Mutating a minibinder against a CheW-like protein

The target is a CheW-like domain-containing protein from Pseudomonadota.

Target sequence: MSTAELPRQFLTFQLGGDMYAVGTGCVREIIEYGAVTSVPMLPPSIRGVINLRGAAVPVMDLGVRFHGRPTDVTRRSCIVVLEVQGGQRTQVLGVVVDAVSEVLEIGADAIEPAPDFGARVRTDFILGMAKQGDGFVILLNIERVLGEDDYQQLAAIPAA

Starting binder sequence: QDPHKYQYDRLSPKSRIRLGKTFGLRYLNDPTERTRNNLMRLLAAASPEERRKVAEEVRKALQ

Computed backbone of the complex, before any changes:
């Protein structure tokens, strides 16, 4: 039985007025936004690091990547801590979100392909789109959101 | 003690049960202190009814 035949479970979250989701298989924990330490040499999409039980975990701001500006942090903001595969290495990464929403089961038959905008628009980080209410949830392949340069920069963050 | 405040109470009961199933199966497949503690932190935010439903969902998935 291949994994393509099983229902998939996603954690949905709000970011910049849109709804996104990641598979729960990569979700490690969900924590309150806070205590992010700026590190001067990190790219703009990385806000800094948090100290998670002695480990320095980088915190990525997907608002910079998707909307071209830093995410506004509020009382509802969370960091979703993810475990992602970078080749043969596992990386731990926090992602700033405006709010977590639901954990949904979304079967493969309910996932529509992302629109094809031609070669000029990169959509390989999108698994697909799923209808929820009157809108859509953008299902992310979070490992594809990170490029090779991002993984190299994350690996350079000193251990605490 | 972990200084970070976990945010599982922001999820609906149904969402906590679904995530609890995922964390539970992860722990059983790879029983480490980390996977156990991640499950326990979620269950700490869950009601007794939700905890029972998580256990039920995990058992069903192993059949």
């Amino acid at each position: 039985m291949s994994t393509a035949e099983l229902p998939r479970q996603f954690l949905t979250f709000q970011l910049g007025g849109d709804m996104y989701a990641v598979g729960t298989g990569c979700v490690r924990e969900i924590i309150e936004y806070g205590a992010v330490t700026s590190v001067p040499m990190l790219p703009p999409s990385i806000r800094g690091v948090i100290n998670l039980r002695g480990a320095a975990v980088p915190v990525m701001d997907l608002g910079v990547r998707f909307h071209g500006r830093p995410t506004d942090v509020t009382r509802r903001s969370c960091i979703v801590v993810l475990e992602v595969q970078g080749g043969q290495r596992t990386q731990v990464l926090g992602v700033v979100v405006d709010a977590v929403s639901e954990v949904l089961e979304i079967g493969a038959d309910a996932i529509e392909p992302a629109p094809d905008f031609g070669a000029r628009v990169r959509t390989d980080f999108i698994l697909g789109m799923a209808k929820q209410g009157d809108g859509f949830v953008i299902l992310l392949n979070i490992e594809r959101v990170l490029g090779e340069d991002d993984y190299q920069q994350l690996a350079a963050i000193p251990a605490a | 003690q972990d200084p970070h405040k976990y945010q599982y109470d922001r999820l609906s009961p149904k969402s906590r049960i679904r995530l609890g199933k995922t964390f539970g199966l992860r722990y059983l497949n790879d029983p480490t202190e980390r996977t156990r503690n991640n499950l326990m932190r979620l269950l700490a935010a869950a009601s007794p009814e939700e905890r029972r439903k998580v256990a039920e969902e995990v058992r069903k998935a192993l059949q």

All structures and binding effects described here are predicted by computation, not measured.

The first variant modeled is His4Tyr/Gln7Leu/Arg18Lys/Asn38Tyr, and it appears to impair binding severely. In the starting binder, His4 and Gln7 pack against the target's Ile31, and Arg18 hydrogen bonds to the target's Gln9 and Val103. The variant has no reliable placement, so no single mutation can be blamed.

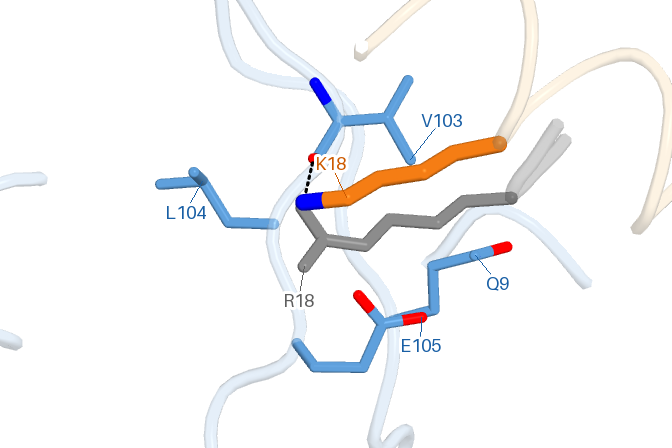
Arg18Lys near target Gln9, Val103 and Glu105, with the old side chain gray, the new one orange and target residues blue. In every panel, a dashed line is a polar contact in that particular model; the description keeps to bonds found in a majority of the models.

The predicted interaction of Gln7Leu/Tyr8Phe/Leu19Ile/Arg41Leu loses much strength against the starting design. The binder's Tyr8 originally hydrogen bonds to the backbone of target Ile30, and phenylalanine lacks the hydroxyl for such a bond. With no dependable model of this complex, however, the cause remains open.

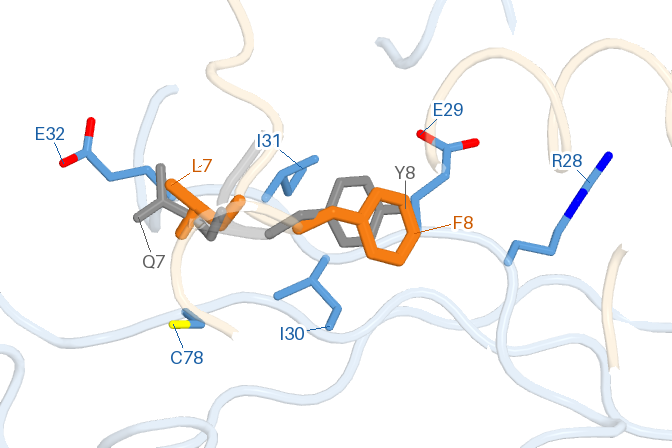
Gln7Leu and Tyr8Phe beside target Glu29, Ile30, Ile31 and Glu32.

Assessed for binding, Gln7Arg is predicted to hold the target more strongly than the starting design. Like glutamine, arginine at this loop position pairs its backbone with target Ile30 and packs against Ile31, Glu32 and Cys78. Its positive tip adds a salt bridge to Glu32, which probably explains the gain. This variant becomes the current lead.

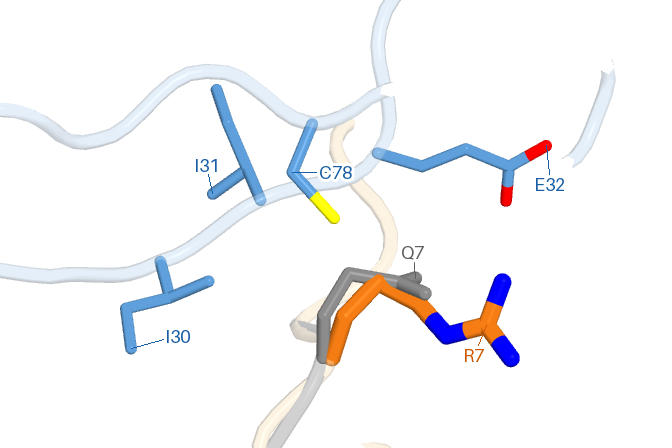
Gln7Arg with target Ile30, Ile31, Glu32 and Cys78.

By the model's reckoning, Tyr8Asp is a far weaker binder than the current lead. The tyrosine ring rests on target Ile30, whereas aspartate hardly reaches it. A short, charged side chain seems a poor cover for this hydrophobic spot, and the mutation is dropped.

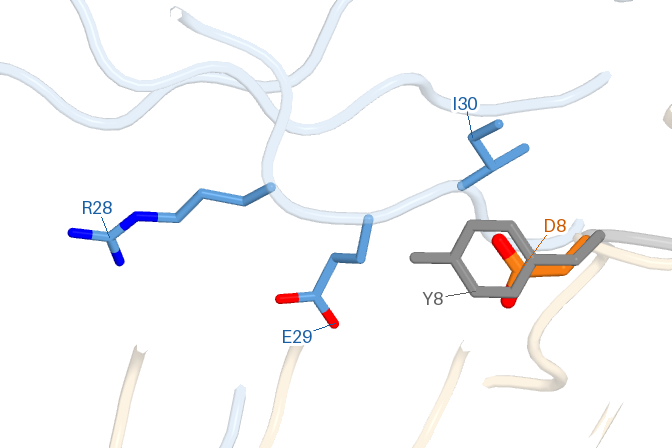
Tyr8Asp with target Arg28, Glu29 and Ile30.

His4Tyr/Tyr6Asn, when placed in the current lead, shifts predicted binding favorably. The larger ring at position 4 keeps histidine's packing on target Ile31, Ile50 and Leu52, reaches Gly34, and trades a hydrogen bond to the Asn51 backbone for one to Ala35. The binder's Asn6 still bonds to target Glu29 and adds a bond to the Ile30 backbone, but gives up tyrosine's packing and its bond to Arg53. The salt bridge from binder Arg7 also disappears. Both mutations are carried forward, though their contributions cannot be separated.

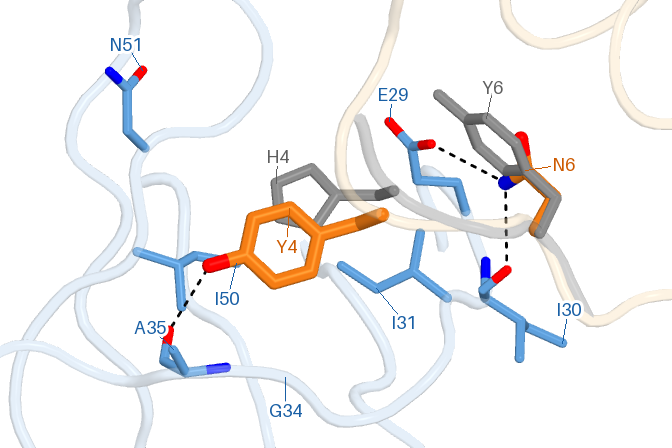
His4Tyr and Tyr6Asn with target Glu29, Ile31, Gly34, Ala35 and Ile50.

Tyr8Ile is expected to weaken the complex greatly. Isoleucine still touches target Ile30 but loses tyrosine's contact with Glu29, while the neighboring binder residues Lys5 and Asn6 lose hydrogen bonds. Branching close to the backbone may disturb this loop, so hydrophobicity alone seems insufficient. Tyr8 stays.

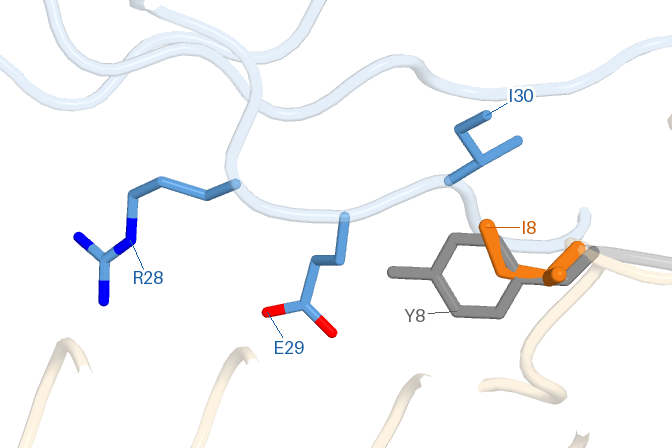
Tyr8Ile with target Arg28, Glu29 and Ile30.

Modeled next is Arg34Glu/Asn38Ile, in the second helix, and it appears to leave binding about the same. The binder's Glu34 replaces a salt bridge to target Glu83 with one to Arg28, removing a pairing of like charges, and Ile38 packs on Arg28, which asparagine only grazed. Lost hydrogen bonds at binder Asn6 may offset these gains. The current lead stands.

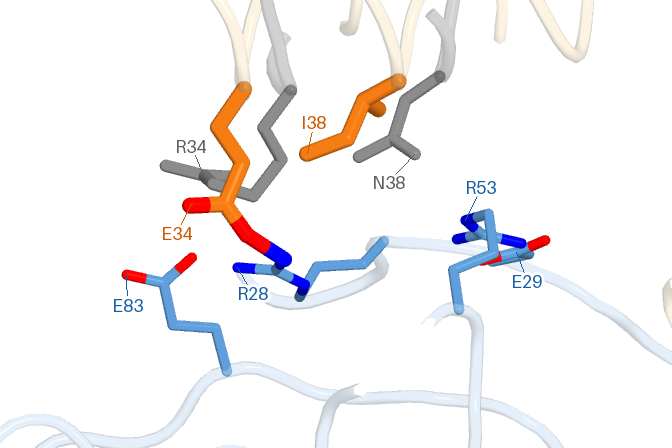
Arg34Glu and Asn38Ile with target Arg28, Glu29, Arg53 and Glu83.

The computed interaction of Tyr4Phe/Arg7Tyr/Ser15Leu/Phe23Tyr falls far short of the current lead's. In the lead, the binder's small Ser15 hydrogen bonds to target Glu102 and Val103, which a leucine side chain cannot do, and Phe23 packs on target Val27. The variant finds no convincing position, leaving that loss only one possible cause.

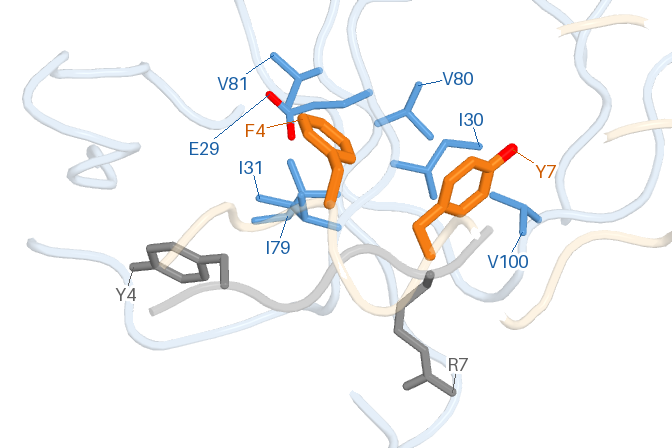
Tyr4Phe and Arg7Tyr, laid onto the earlier design's pose, near target Ile30, Ile31, Val80 and Val100.

Asn6Tyr/Asn29Lys/Asn38Glu/Met40Glu is predicted to bind more strongly than the current lead. The restored Tyr6 again packs on target Glu29 and Ile31 and hydrogen bonds to Arg53, while binder Glu38 forms a salt bridge with target Arg28. The binder's Arg7 regains its bridge to Glu32, and its Tyr4 shifts toward target Asn51. Binder positions 29 and 40 make no lasting target contact before or after. Packing and charge pairing plausibly both help, and all four mutations enter the current lead.

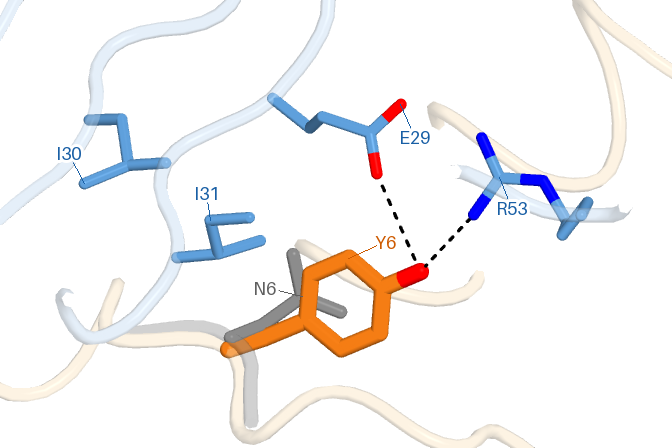
Asn6Tyr with target Glu29, Ile30, Ile31 and Arg53.

In the model's estimate, Glu38Tyr is a much poorer binder than the current lead, with no trustworthy bound arrangement. It removes the charge paired with target Arg28. Since uncharged asparagine and isoleucine were accommodated here, the bulk of the ring may matter more than the lost charge. Glu38 is kept.

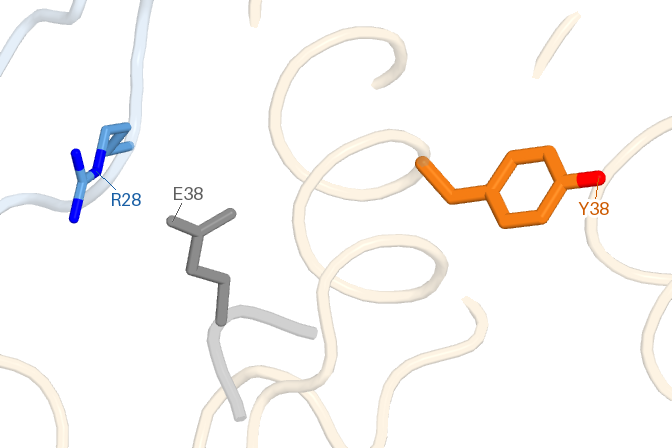
Glu38Tyr, laid onto the earlier design's pose, beside target Arg28.

Placing Thr22Leu/Glu38Trp in the current lead shifts predicted binding sharply for the worse. The binder's Thr22, in the first helix, hydrogen bonds to target Gln9 and packs on Thr24. Leucine lacks its hydroxyl, and tryptophan puts another large ring at position 38. Either could be responsible, as no reliable complex emerges.

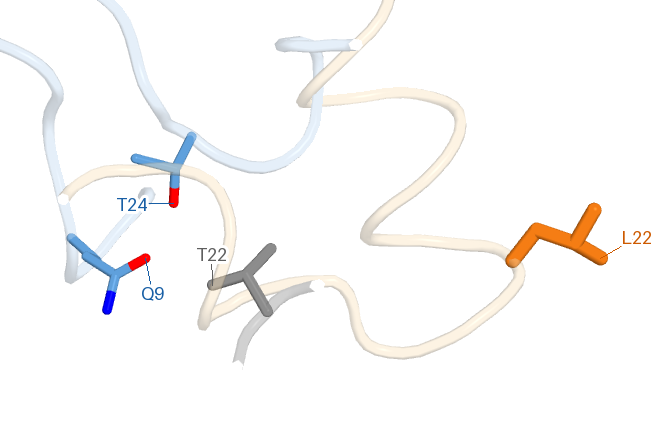
Thr22Leu, laid onto the earlier design's pose, with target Gln9 and Thr24.

Arg41Ala is expected to leave the strength of the complex essentially unchanged. The binder's arginine lies near the like-charged target Arg53, and alanine makes no steady contact. Any relief from repulsion may be balanced by contacts lost at binder Tyr4 and Arg7. The mutation is not adopted.

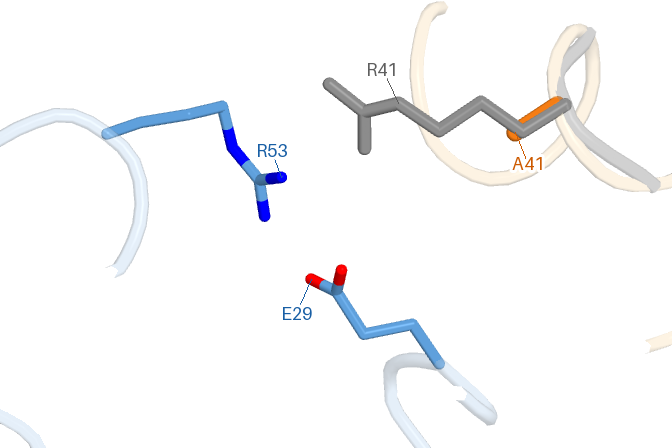
Arg41Ala with target Glu29 and Arg53.

When Arg26Lys is modeled, binding appears largely unaffected. The binder's arginine, in the first helix, hydrogen bonds to the backbone of target Thr24, Gly25 and Val27, while lysine keeps only the bond to Val27. The full network therefore seems dispensable, but lysine offers no advantage and Arg26 stays.

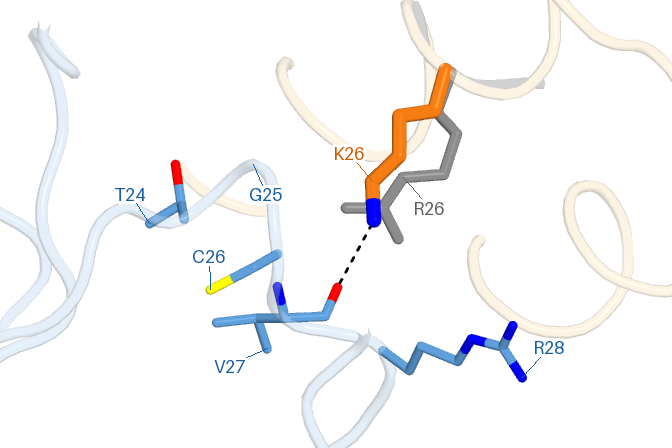
Arg26Lys with target Thr24, Gly25 and Val27.

The predicted interaction of Arg7Lys/Leu11Gly loses considerable strength against the current lead. Lysine retains the charge that suits target Glu32, whereas glycine removes the side chain that packs on target Val100 and makes the loop more flexible. Leu11Gly is thus the likelier cause, although the pair is not separated and the variant cannot be placed reliably.

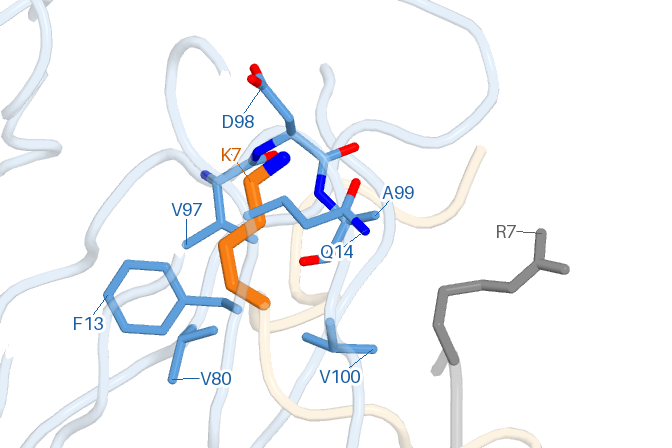
Arg7Lys, laid onto the earlier design's pose, near target Val80, Asp98, Ala99 and Val100.

Tyr6Gln/Tyr8Leu is computed to bind about as strongly as the current lead. The binder's Gln6 keeps the hydrogen bond to target Glu29 but loses the ring's packing and its bond to Arg53. Binder Leu8 still covers target Ile30, now joined by binder Arg7 and Leu11. Leucine branches farther from the backbone than isoleucine, which may explain why it is tolerated in this pairing. Neither mutation is retained.

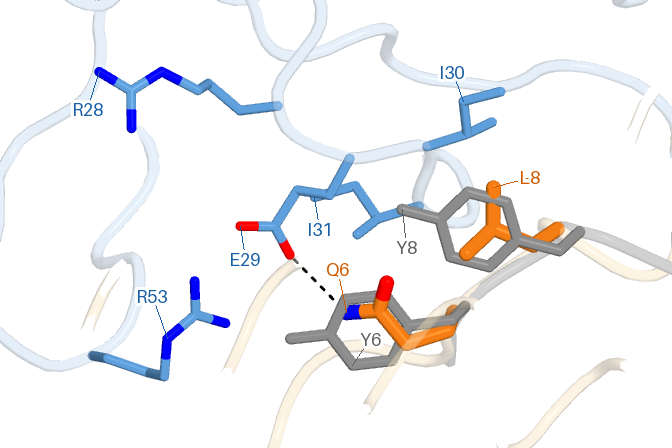
Tyr6Gln and Tyr8Leu with target Glu29, Ile30, Ile31 and Arg53.

By the model's reckoning, Lys5Ser/Ser15Phe/Thr22Asn/Arg41Gln binds far more weakly than the current lead. The binder's Lys5 normally lies against target Glu32, and its Ser15 sits close to Glu102 and Val103, where phenylalanine could crowd the target strand. Without a credible model of the complex, this remains conjecture.

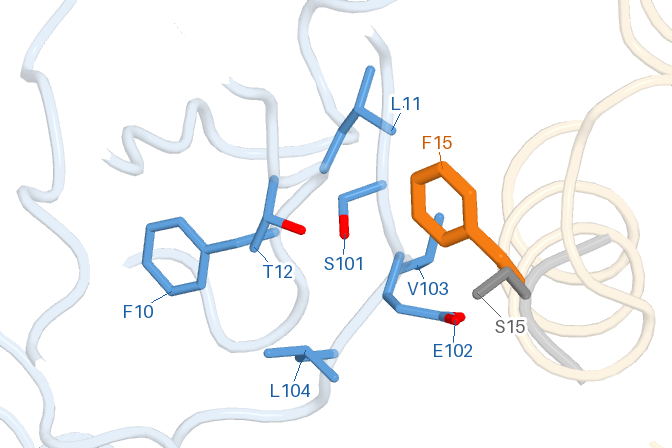
Ser15Phe, laid onto the earlier design's pose, with target Ser101, Glu102 and Val103.

Ser12Lys, placed in the current lead, leaves predicted binding about where it was. Serine at this loop position hydrogen bonds to target Glu102. Despite its opposite charge, lysine scarcely touches that glutamate, and binder Ser15 loses its bond to it too. The contacts do not explain why these losses cost so little. Ser12 is kept.

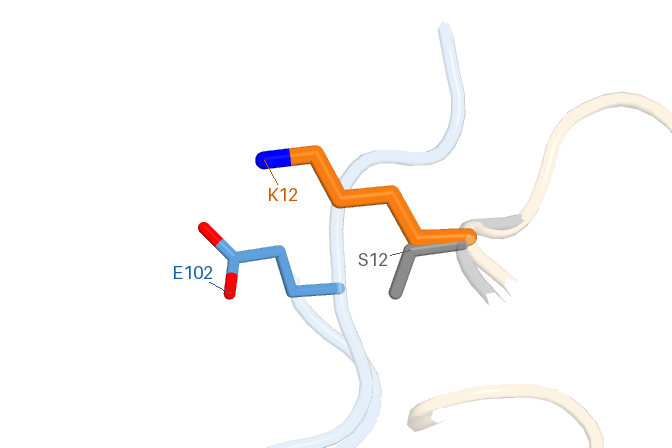
Ser12Lys beside target Glu102.

The best design overall carries His4Tyr/Gln7Arg/Asn29Lys/Asn38Glu/Met40Glu, with Tyr6 back as it began. It is predicted to bind far better than the starting design, through a confidently modeled interface.

Final binder sequence: QDPYKYRYDRLSPKSRIRLGKTFGLRYLKDPTERTRNELERLLAAASPEERRKVAEEVRKALQ

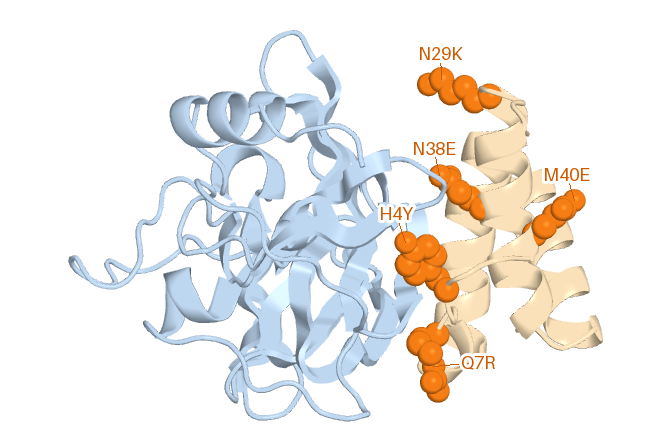
The final complex, with the target pale blue, the binder pale orange and side chains that differ from the start as orange spheres.

Against this target, the predictions favor a binder loop that pairs its backbone with the target's Ile30 and Glu32. Within that loop, arginine at position 7, opposite Glu32, is the one improvement shown in isolation. The favored design also has Tyr4 over target Ile31 and Leu52, Tyr6 spanning Glu29 and Arg53, and Leu11 on Val100. Position 8 needs to cover target Ile30 with tyrosine or perhaps leucine, and should avoid aspartate and isoleucine.

In the helices, the predictions favor keeping small hydroxyl side chains at binder positions 15 and 22, facing target Glu102 and Gln9, although these were changed only alongside other residues. The binder's Arg18 and Phe23 remain against target Val103 and Val27. Glutamate at position 38 suits target Arg28, and large aromatic rings there are best avoided. Binder positions 12, 26 and 41 each accept the single substitution tried with little predicted change in binding.